Researcher: The surface this nanobody covers is a largely hydrophobic patch of strands, bordered by loops bearing polar and charged residues. It belongs to a nuclear transport factor 2 family protein from Sphingobium.

Target: MSNSDETFAACARLTAAFAVLVDHHRYEELGELFTEDCRFERPGATLSSRAELVAFMSQRDRAQLTRHLCQPPLIVETGPDEATGITYLAFLQGEAQEGGVGKLTGVTAMAEYHDLFRKTPEGWRIAERRVVPMMMAG

Starting nanobody: QVQLVESGGGLVQAGDSLRLSCAASGRLAGIYSMGWFRQAPGKERERVASINVEWGVTDYADSVKGRFTISRDNAKRTLYLQMNTLKPEDTAVYYCAARDVSRALYWGQGTQVTVSS

Predicted complex (target, then binder):
Amino acid sequence: MSNSDETFAACARLTAAFAVLVDHHRYEELGELFTEDCRFERPGATLSSRAELVAFMSQRDRAQLTRHLCQPPLIVETGPDEATGITYLAFLQGEAQEGGVGKLTGVTAMAEYHDLFRKTPEGWRIAERRVVPMMMAG
Amino acid sequence: QVQLVESGGGLVQAGDSLRLSCAASGRLAGIYSMGWFRQAPGKERERVASINVEWGVTDYADSVKGRFTISRDNAKRTLYLQMNTLKPEDTAVYYCAARDVSRALYWGQGTQVTVSS
Repeated sequence: MSNSDETFAACARLTAAFAVLVDHHRYEELGELFTEDCRFERPGATLSSRAELVAFMSQRDRAQLTRHLCQPPLIVETGPDEATGITYLAFLQGEAQEGGVGKLTGVTAMAEYHDLFRKTPEGWRIAERRVVPMMMAG
Repeated sequence: QVQLVESGGGLVQAGDSLRLSCAASGRLAGIYSMGWFRQAPGKERERVASINVEWGVTDYADSVKGRFTISRDNAKRTLYLQMNTLKPEDTAVYYCAARDVSRALYWGQGTQVTVSS
């Protein structure tokens, strides 16, 4: 695997991991995908550390049934320990039901993640994420 | 079922500010959008502002843009409307609203805002 293939695979793994961890409310593990001094920007919030990100995400309603369906990111290497990425995602919501499969309502948002990835001694991490909503349900 | 209770209305003078609150309780699973509507006497209820719960994206009616700010405190399950530079035409009953993923729209009882000149 070339260096470009290794960088893509590492950054794509972070993107996929985020989607699973946020939807399963595993917020401490989600924080480990980011650098300690990360920046996370979205409408209504700018978070300036891993700790702030985890605290923010921990406020999500755990009764919400959500899925972040992310496409593989477009990755551009910008240096030996740095890359940027754009990830398209569809955000689905549903209602949990006792004893079984929840009720799906459909896609309620389409958005992009604009990411800066940095290679640390512990491996690749998300250093910056800007969430760009593109389309919202009514 | 979600329940919404507004507070913070009252009588103010033109140019004043007022902050409305909406406490949300009950079943919040599936709520994806919250907002404020208003209805003046003899007029149809109109949307004032909305916010997407997950993404924080806001939208405003043209008549209030730049003067009103919607926000939400996720931890306290409270929706706010900061109303600055109030005008007599802002006089209305203000309703908190929530929309769930089944398209149902839930309403609070409303709070009166009266702006005197």

Modeller: Every structure and binding effect here is a computational prediction, not a measurement. Numbering runs sequentially along each chain. In the binder's CDR2, W55 lies against target L89, F91, A109, A111, V131 and M136, while E54 forms a salt bridge with target R60. In CDR1, R27 pairs with target E95, and in CDR3, V101 meets target Q93 and T105.

Researcher: How do L28S and V57L fare? Binder L28 grazes target D61, and V57 rests against target P43 and P133.

Modeller: The mutant ranks worse than the starting design, which remains the incumbent. It cannot be placed reliably on the target, so contacts offer no explanation.

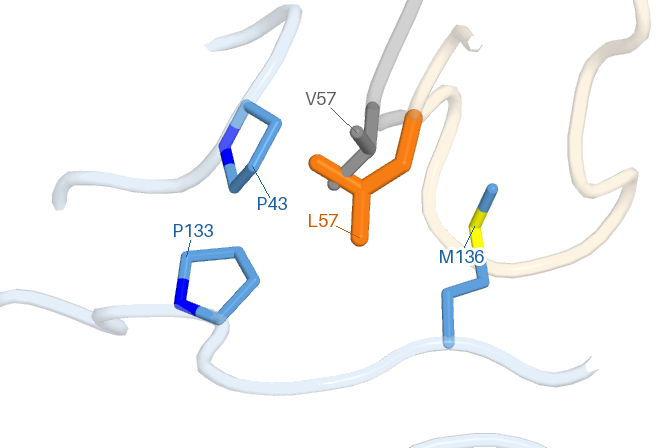
V57L beside target P43, P133 and M136, with the old side chain gray, the new one orange and target residues blue. Dashes in these pictures mark polar contacts in a single prediction; the text follows the consensus of the predictions, so the two can differ.

Researcher: And I31V in CDR1? The isoleucine brushes target Q64 and Q93.

Modeller: Predicted binding is essentially unchanged, so the incumbent stays. Valine still brushes Q93, suggesting the missing methyl group contributes little.

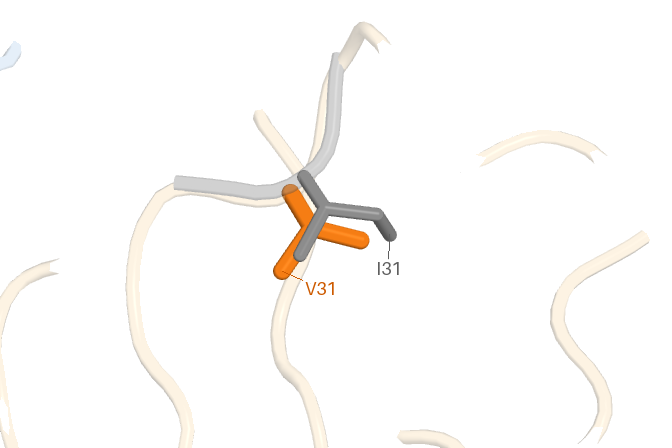
I31V, with no target residue close enough to draw.

Researcher: What about L28T with W55F? L28 grazes target D61, while W55 covers the hydrophobic patch and makes a backbone hydrogen bond to target R42.

Modeller: This mutant ranks better and becomes the incumbent. T28 hydrogen-bonds to D61, and F55 keeps target F91, A109, V131 and M136 but loses the R42 bond. Binder R77 gains a salt bridge with D61, and binder Y32 reaches target T108. A hydroxyl plausibly suits the aspartate better than leucine does, though either substitution could account for the gain.

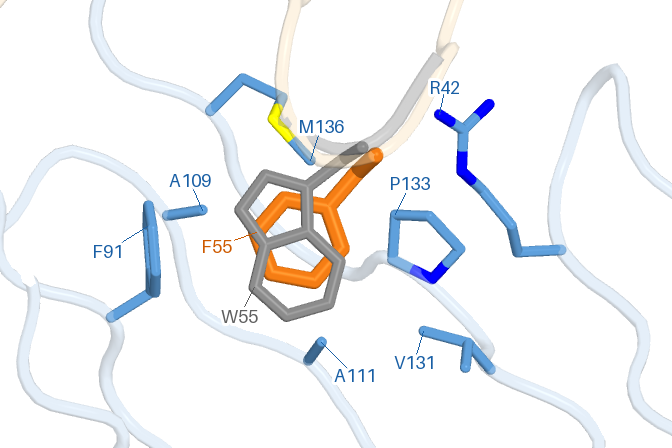
W55F among target F91, A109, V131 and M136.

Researcher: What do G56N and R103Y do? G56 sits lightly against target R42 and P43, and R103, in CDR3, skims target T105, V107, T108 and A137.

Modeller: They bring a large predicted loss. No dependable binding arrangement emerges, and their effects cannot be separated.

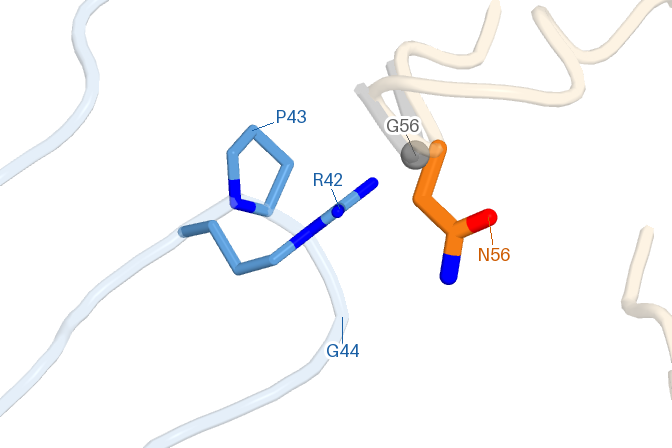
G56N near target R42, P43 and G44.

Researcher: And R103S alone, replacing that same lightly touching arginine?

Modeller: Predicted binding is reduced. Serine holds no lasting target contact, so arginine's reach or positive charge may matter.

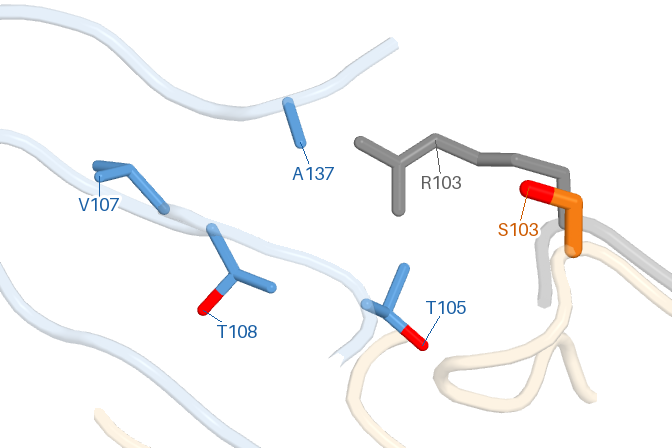
R103S near target T105, V107, T108 and A137.

Researcher: How about I31L with G56Y? The old residues brush target Q64 and Q93, and R42 and P43, respectively.

Modeller: The mutant is predicted to bind worse. L31 makes a backbone hydrogen bond to Q93 and Y56 leans on R42 and P43, but binder framework residue A75 loses its contact with target Q59. The new contacts may come at the cost of fit elsewhere.

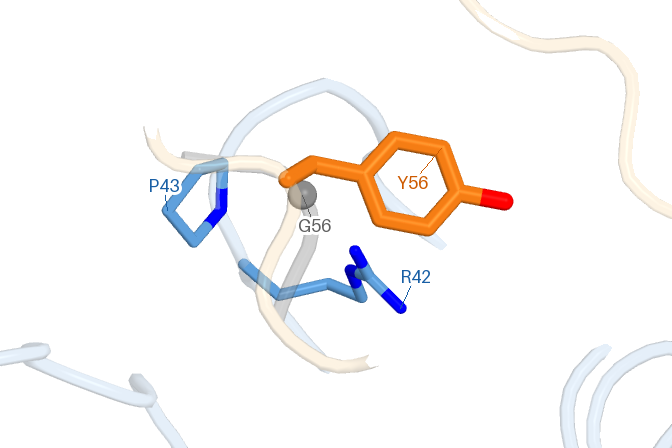
G56Y beside target R42 and P43.

Researcher: S102 in CDR3 just reaches target T105. What does S102Y do?

Modeller: It is predicted to impair binding. The ring lies against target E95, K103 and T105, while binder Y32 loses target T108, perhaps because the added bulk shifts the neighbouring loop.

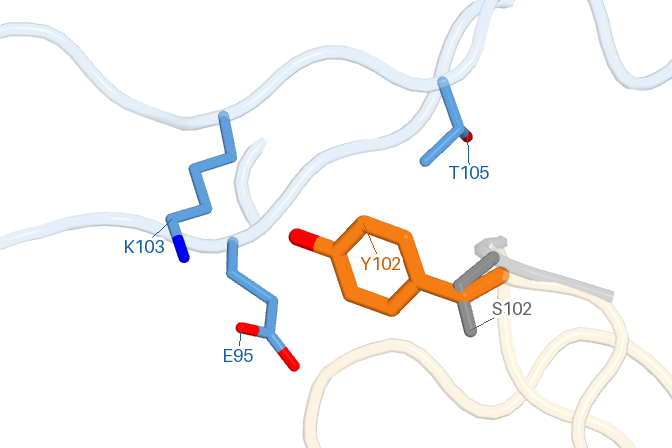
S102Y with target E95, K103 and T105.

Researcher: And A29G with R103K? In CDR1, A29 rests on target A63, while R103 skims target T105, V107, T108 and A137.

Modeller: The mutant ranks about level, and neither substitution is kept. G29 makes only glancing contacts, and binder K103 grazes A137. Lysine may preserve a useful positive charge.

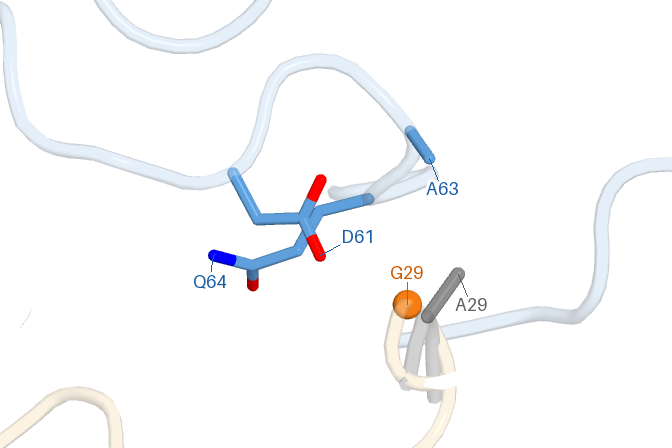
A29G near target D61, A63 and Q64.

Researcher: T28 hydrogen-bonds to target D61. What happens with T28P?

Modeller: Predicted binding is about the same, so T28 stays. Both that bond and binder R77's bridge to D61 vanish, along with other CDR1 contacts. Binder V53 gains a backbone hydrogen bond to target R42, and binder V101 meets target Q64, which may compensate.

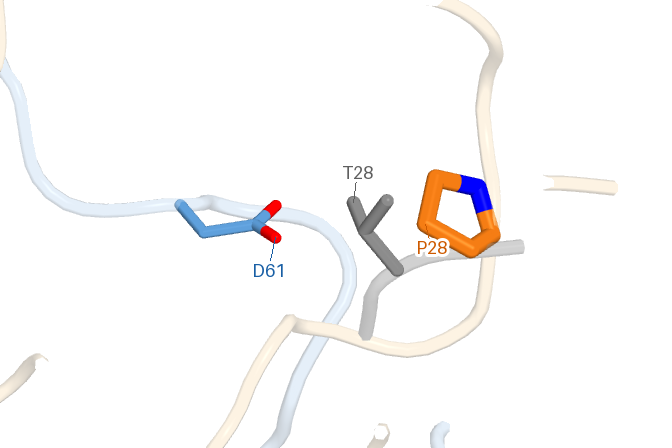
T28P beside target D61.

Researcher: What about A29V with S102D, where alanine rests on target A63 and serine grazes target T105?

Modeller: Predicted binding is greatly reduced. V29 contacts target A63, Q64 and E95, and D102 still grazes T105, but binder V101 loses its backbone hydrogen bond to T105. Bulk at 29 and an acid near target E95 could both contribute.

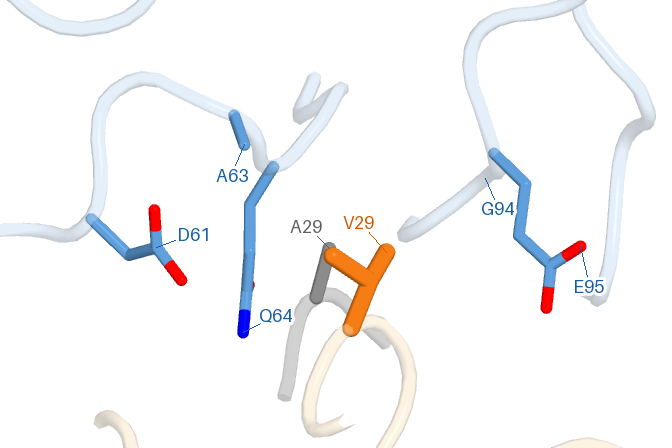
A29V among target A63, Q64 and E95.

Researcher: And A29Q with V53D? Alanine contacts target A63, and V53 in CDR2 brushes target R42.

Modeller: This mutant ranks far worse. Q29 reaches target A63 and A96, and D53 still only brushes R42. Hydrogen bonds appear elsewhere, but the framework loses its contacts with target Q59 and D61, suggesting the binder sits differently.

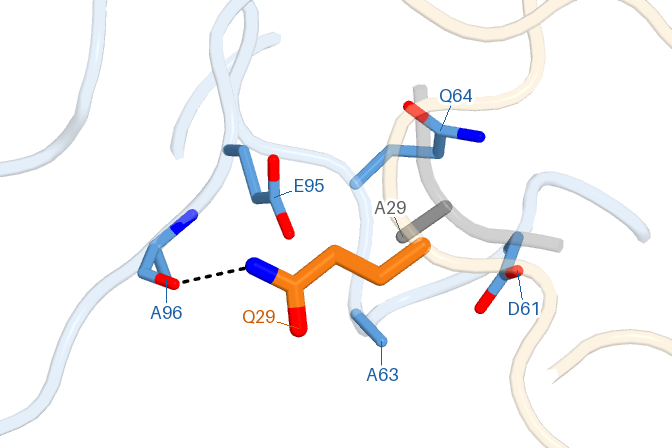
A29Q near target A63, E95 and A96.

Researcher: What does G56E do alone, where glycine lightly meets target R42 and P43?

Modeller: It gives a predicted loss. Glutamate adds only faint contacts with target G44 and F56, and the same framework contacts disappear. Glycine's small size or backbone freedom probably suits this spot.

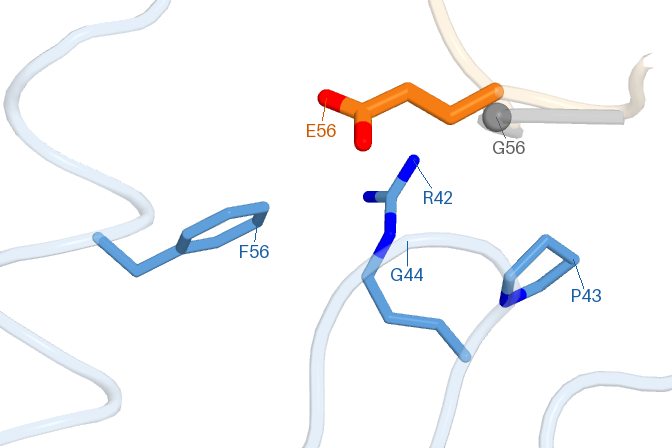
G56E with target R42, P43, G44 and F56.

Researcher: How do Y32M and F55L fare? Y32 lies against target T108 and A137, and F55 against the hydrophobic patch.

Modeller: The mutant is predicted to bind far worse. M32 merely grazes target Q93, and L55 keeps target F91 and M136 but loses A109 and V131. Aromatic rings likely cover these surfaces better, though each position's share is unknown.

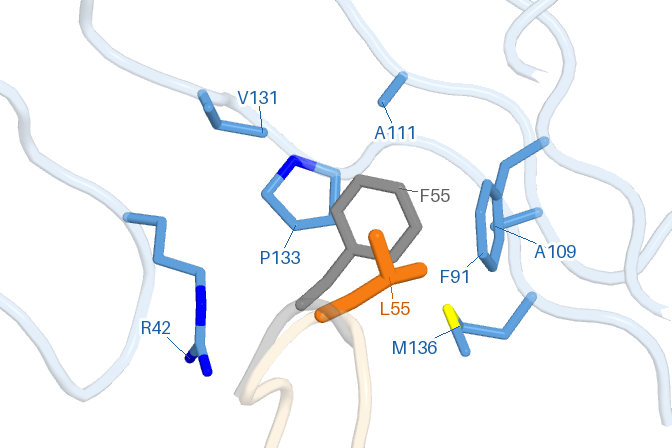
F55L among target F91, A109, V131 and M136.

Researcher: And A29V by itself, at the contact with target A63?

Modeller: It ranks worse. Valine keeps A63 and gains nothing, so the contacts don't explain the loss.

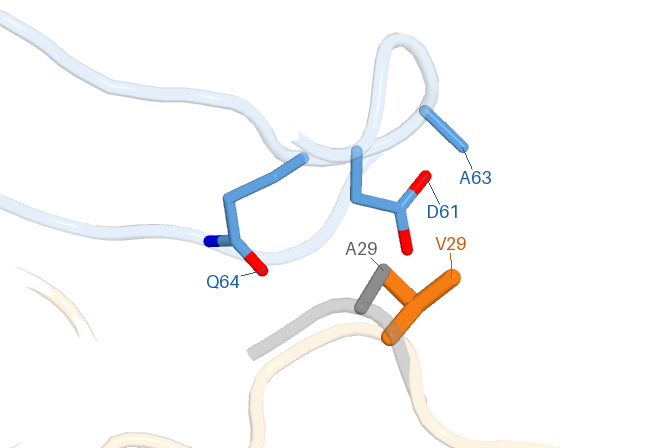
A29V beside target D61, A63 and Q64.

Researcher: What about A29Y at that same contact?

Modeller: Predicted binding is reduced. Y29 keeps target A63 and adds a backbone hydrogen bond to target D61, but binder Y32 loses target T108. Taken with the other variants, this suggests position 29 prefers a small residue.

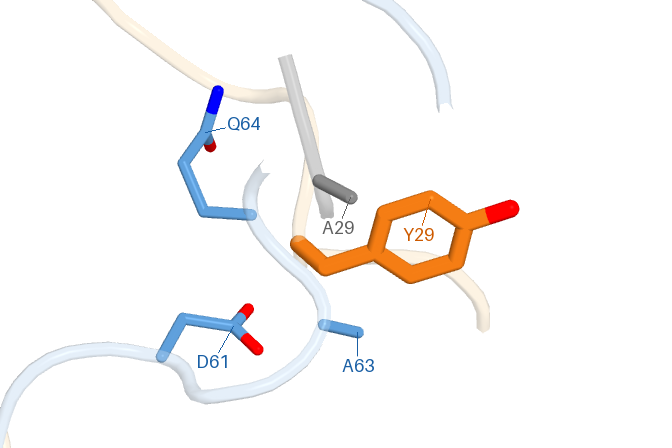
A29Y beside target D61, A63 and Q64.

Researcher: G30 in CDR1 just reaches target Q93. What does G30S do?

Modeller: Predicted binding is improved, making this the incumbent. Serine only brushes target Q93 and G94, but binder A29 gains a backbone hydrogen bond to Q93, and binder E54 a hydrogen bond to target H68. Serine may act indirectly, by settling the loop's shape.

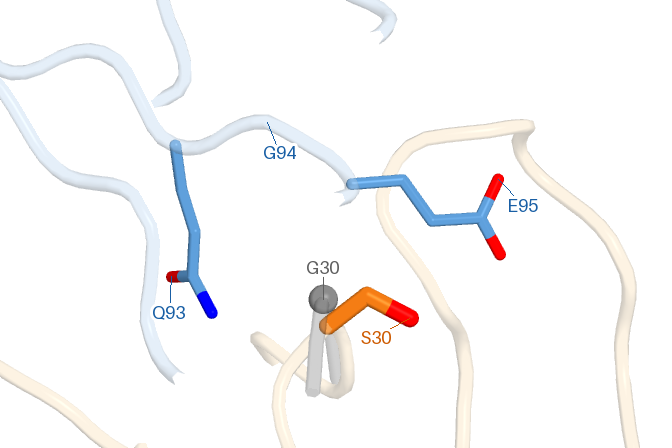
G30S near target Q93, G94 and E95.

Researcher: And S33K with N52Y? S33 has no lasting target contact, and N52 in CDR2 rests on target M136.

Modeller: The pair gives a predicted gain, and both are carried forward. Y52 lies against target M136 and A137 and hydrogen-bonds to the A137 backbone, while K33 grazes target G138. Binder V101 gains target E95, though the bond to target H68 goes. Tyrosine plausibly suits this stretch by offering both a ring and a hydroxyl, but its effect is not isolated.

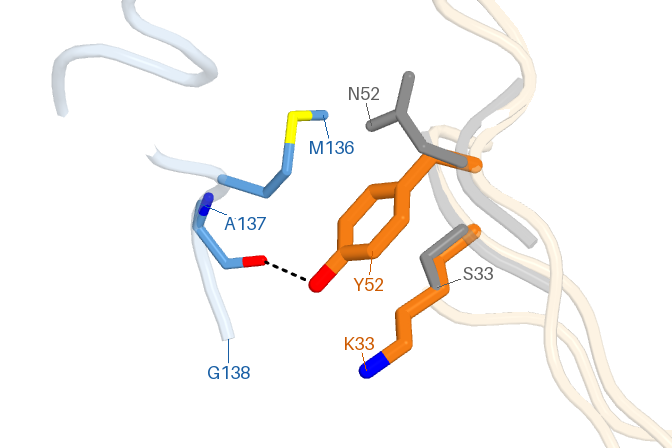
N52Y and S33K with target M136, A137 and G138.

Researcher: How about Y52E with R103M? Y52 holds target M136 and A137, and R103 now skims target T105 and A137.

Modeller: They are predicted to impair binding greatly. E52 keeps only M136, M103 has no stable contact, and binder Y32 loses target T108 and A137. Losing the ring, making the binder more negative, or both may be responsible.

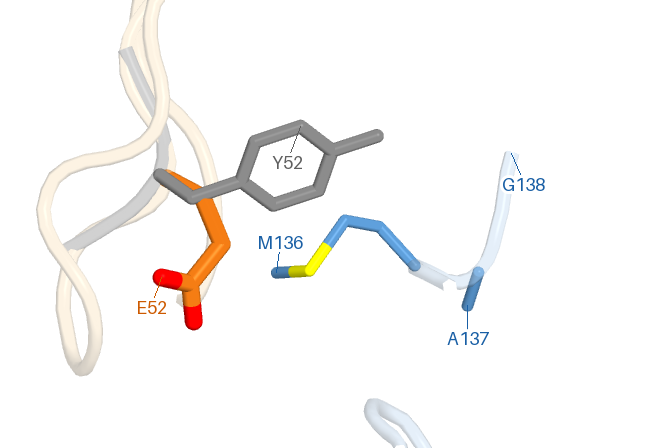
Y52E beside target M136, A137 and G138.

Researcher: Which design ranks best overall?

Modeller: The one carrying L28T, G30S, S33K, N52Y and W55F. It ranks far better than the start, and its interface is modelled with confidence.

Final nanobody: QVQLVESGGGLVQAGDSLRLSCAASGRTASIYKMGWFRQAPGKERERVASIYVEFGVTDYADSVKGRFTISRDNAKRTLYLQMNTLKPEDTAVYYCAARDVSRALYWGQGTQVTVSS

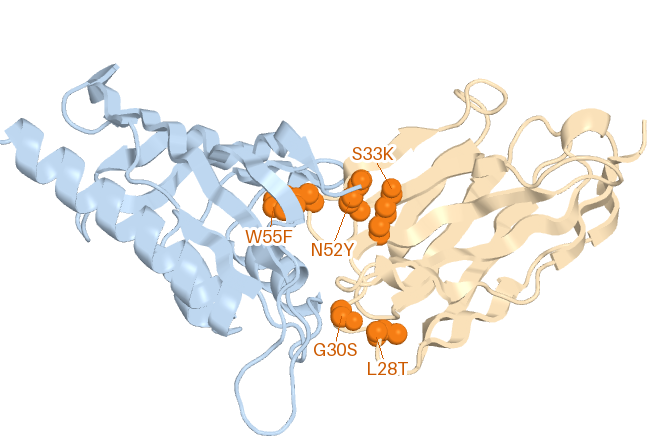
The final complex, with the target pale blue, the binder pale orange and side chains that differ from the start as orange spheres.

Researcher: What does this target want from a binder?

Modeller: The predictions favor aromatic residues on the hydrophobic patch and its edge: binder F55 against target F91, A109, A111, V131 and M136, with binder Y52 and Y32 around target A137. At the rim, binder R27, E54 and R77 pair with target E95, R60 and D61, respectively, and binder V101 makes a backbone hydrogen bond to target T105, although those binder positions are never varied.

They also favor a small residue at binder position 29, serine at 30 and 102, glycine at 56 and a long, positive side chain at 103. Position 28 accepts threonine or proline. They disfavor bulk at 29, 56 or 102 and, on evidence from paired substitutions only, acids at 52, 53 or 102. An added contact alone is a poor guide, since several mutants gain one, lose another elsewhere and rank worse.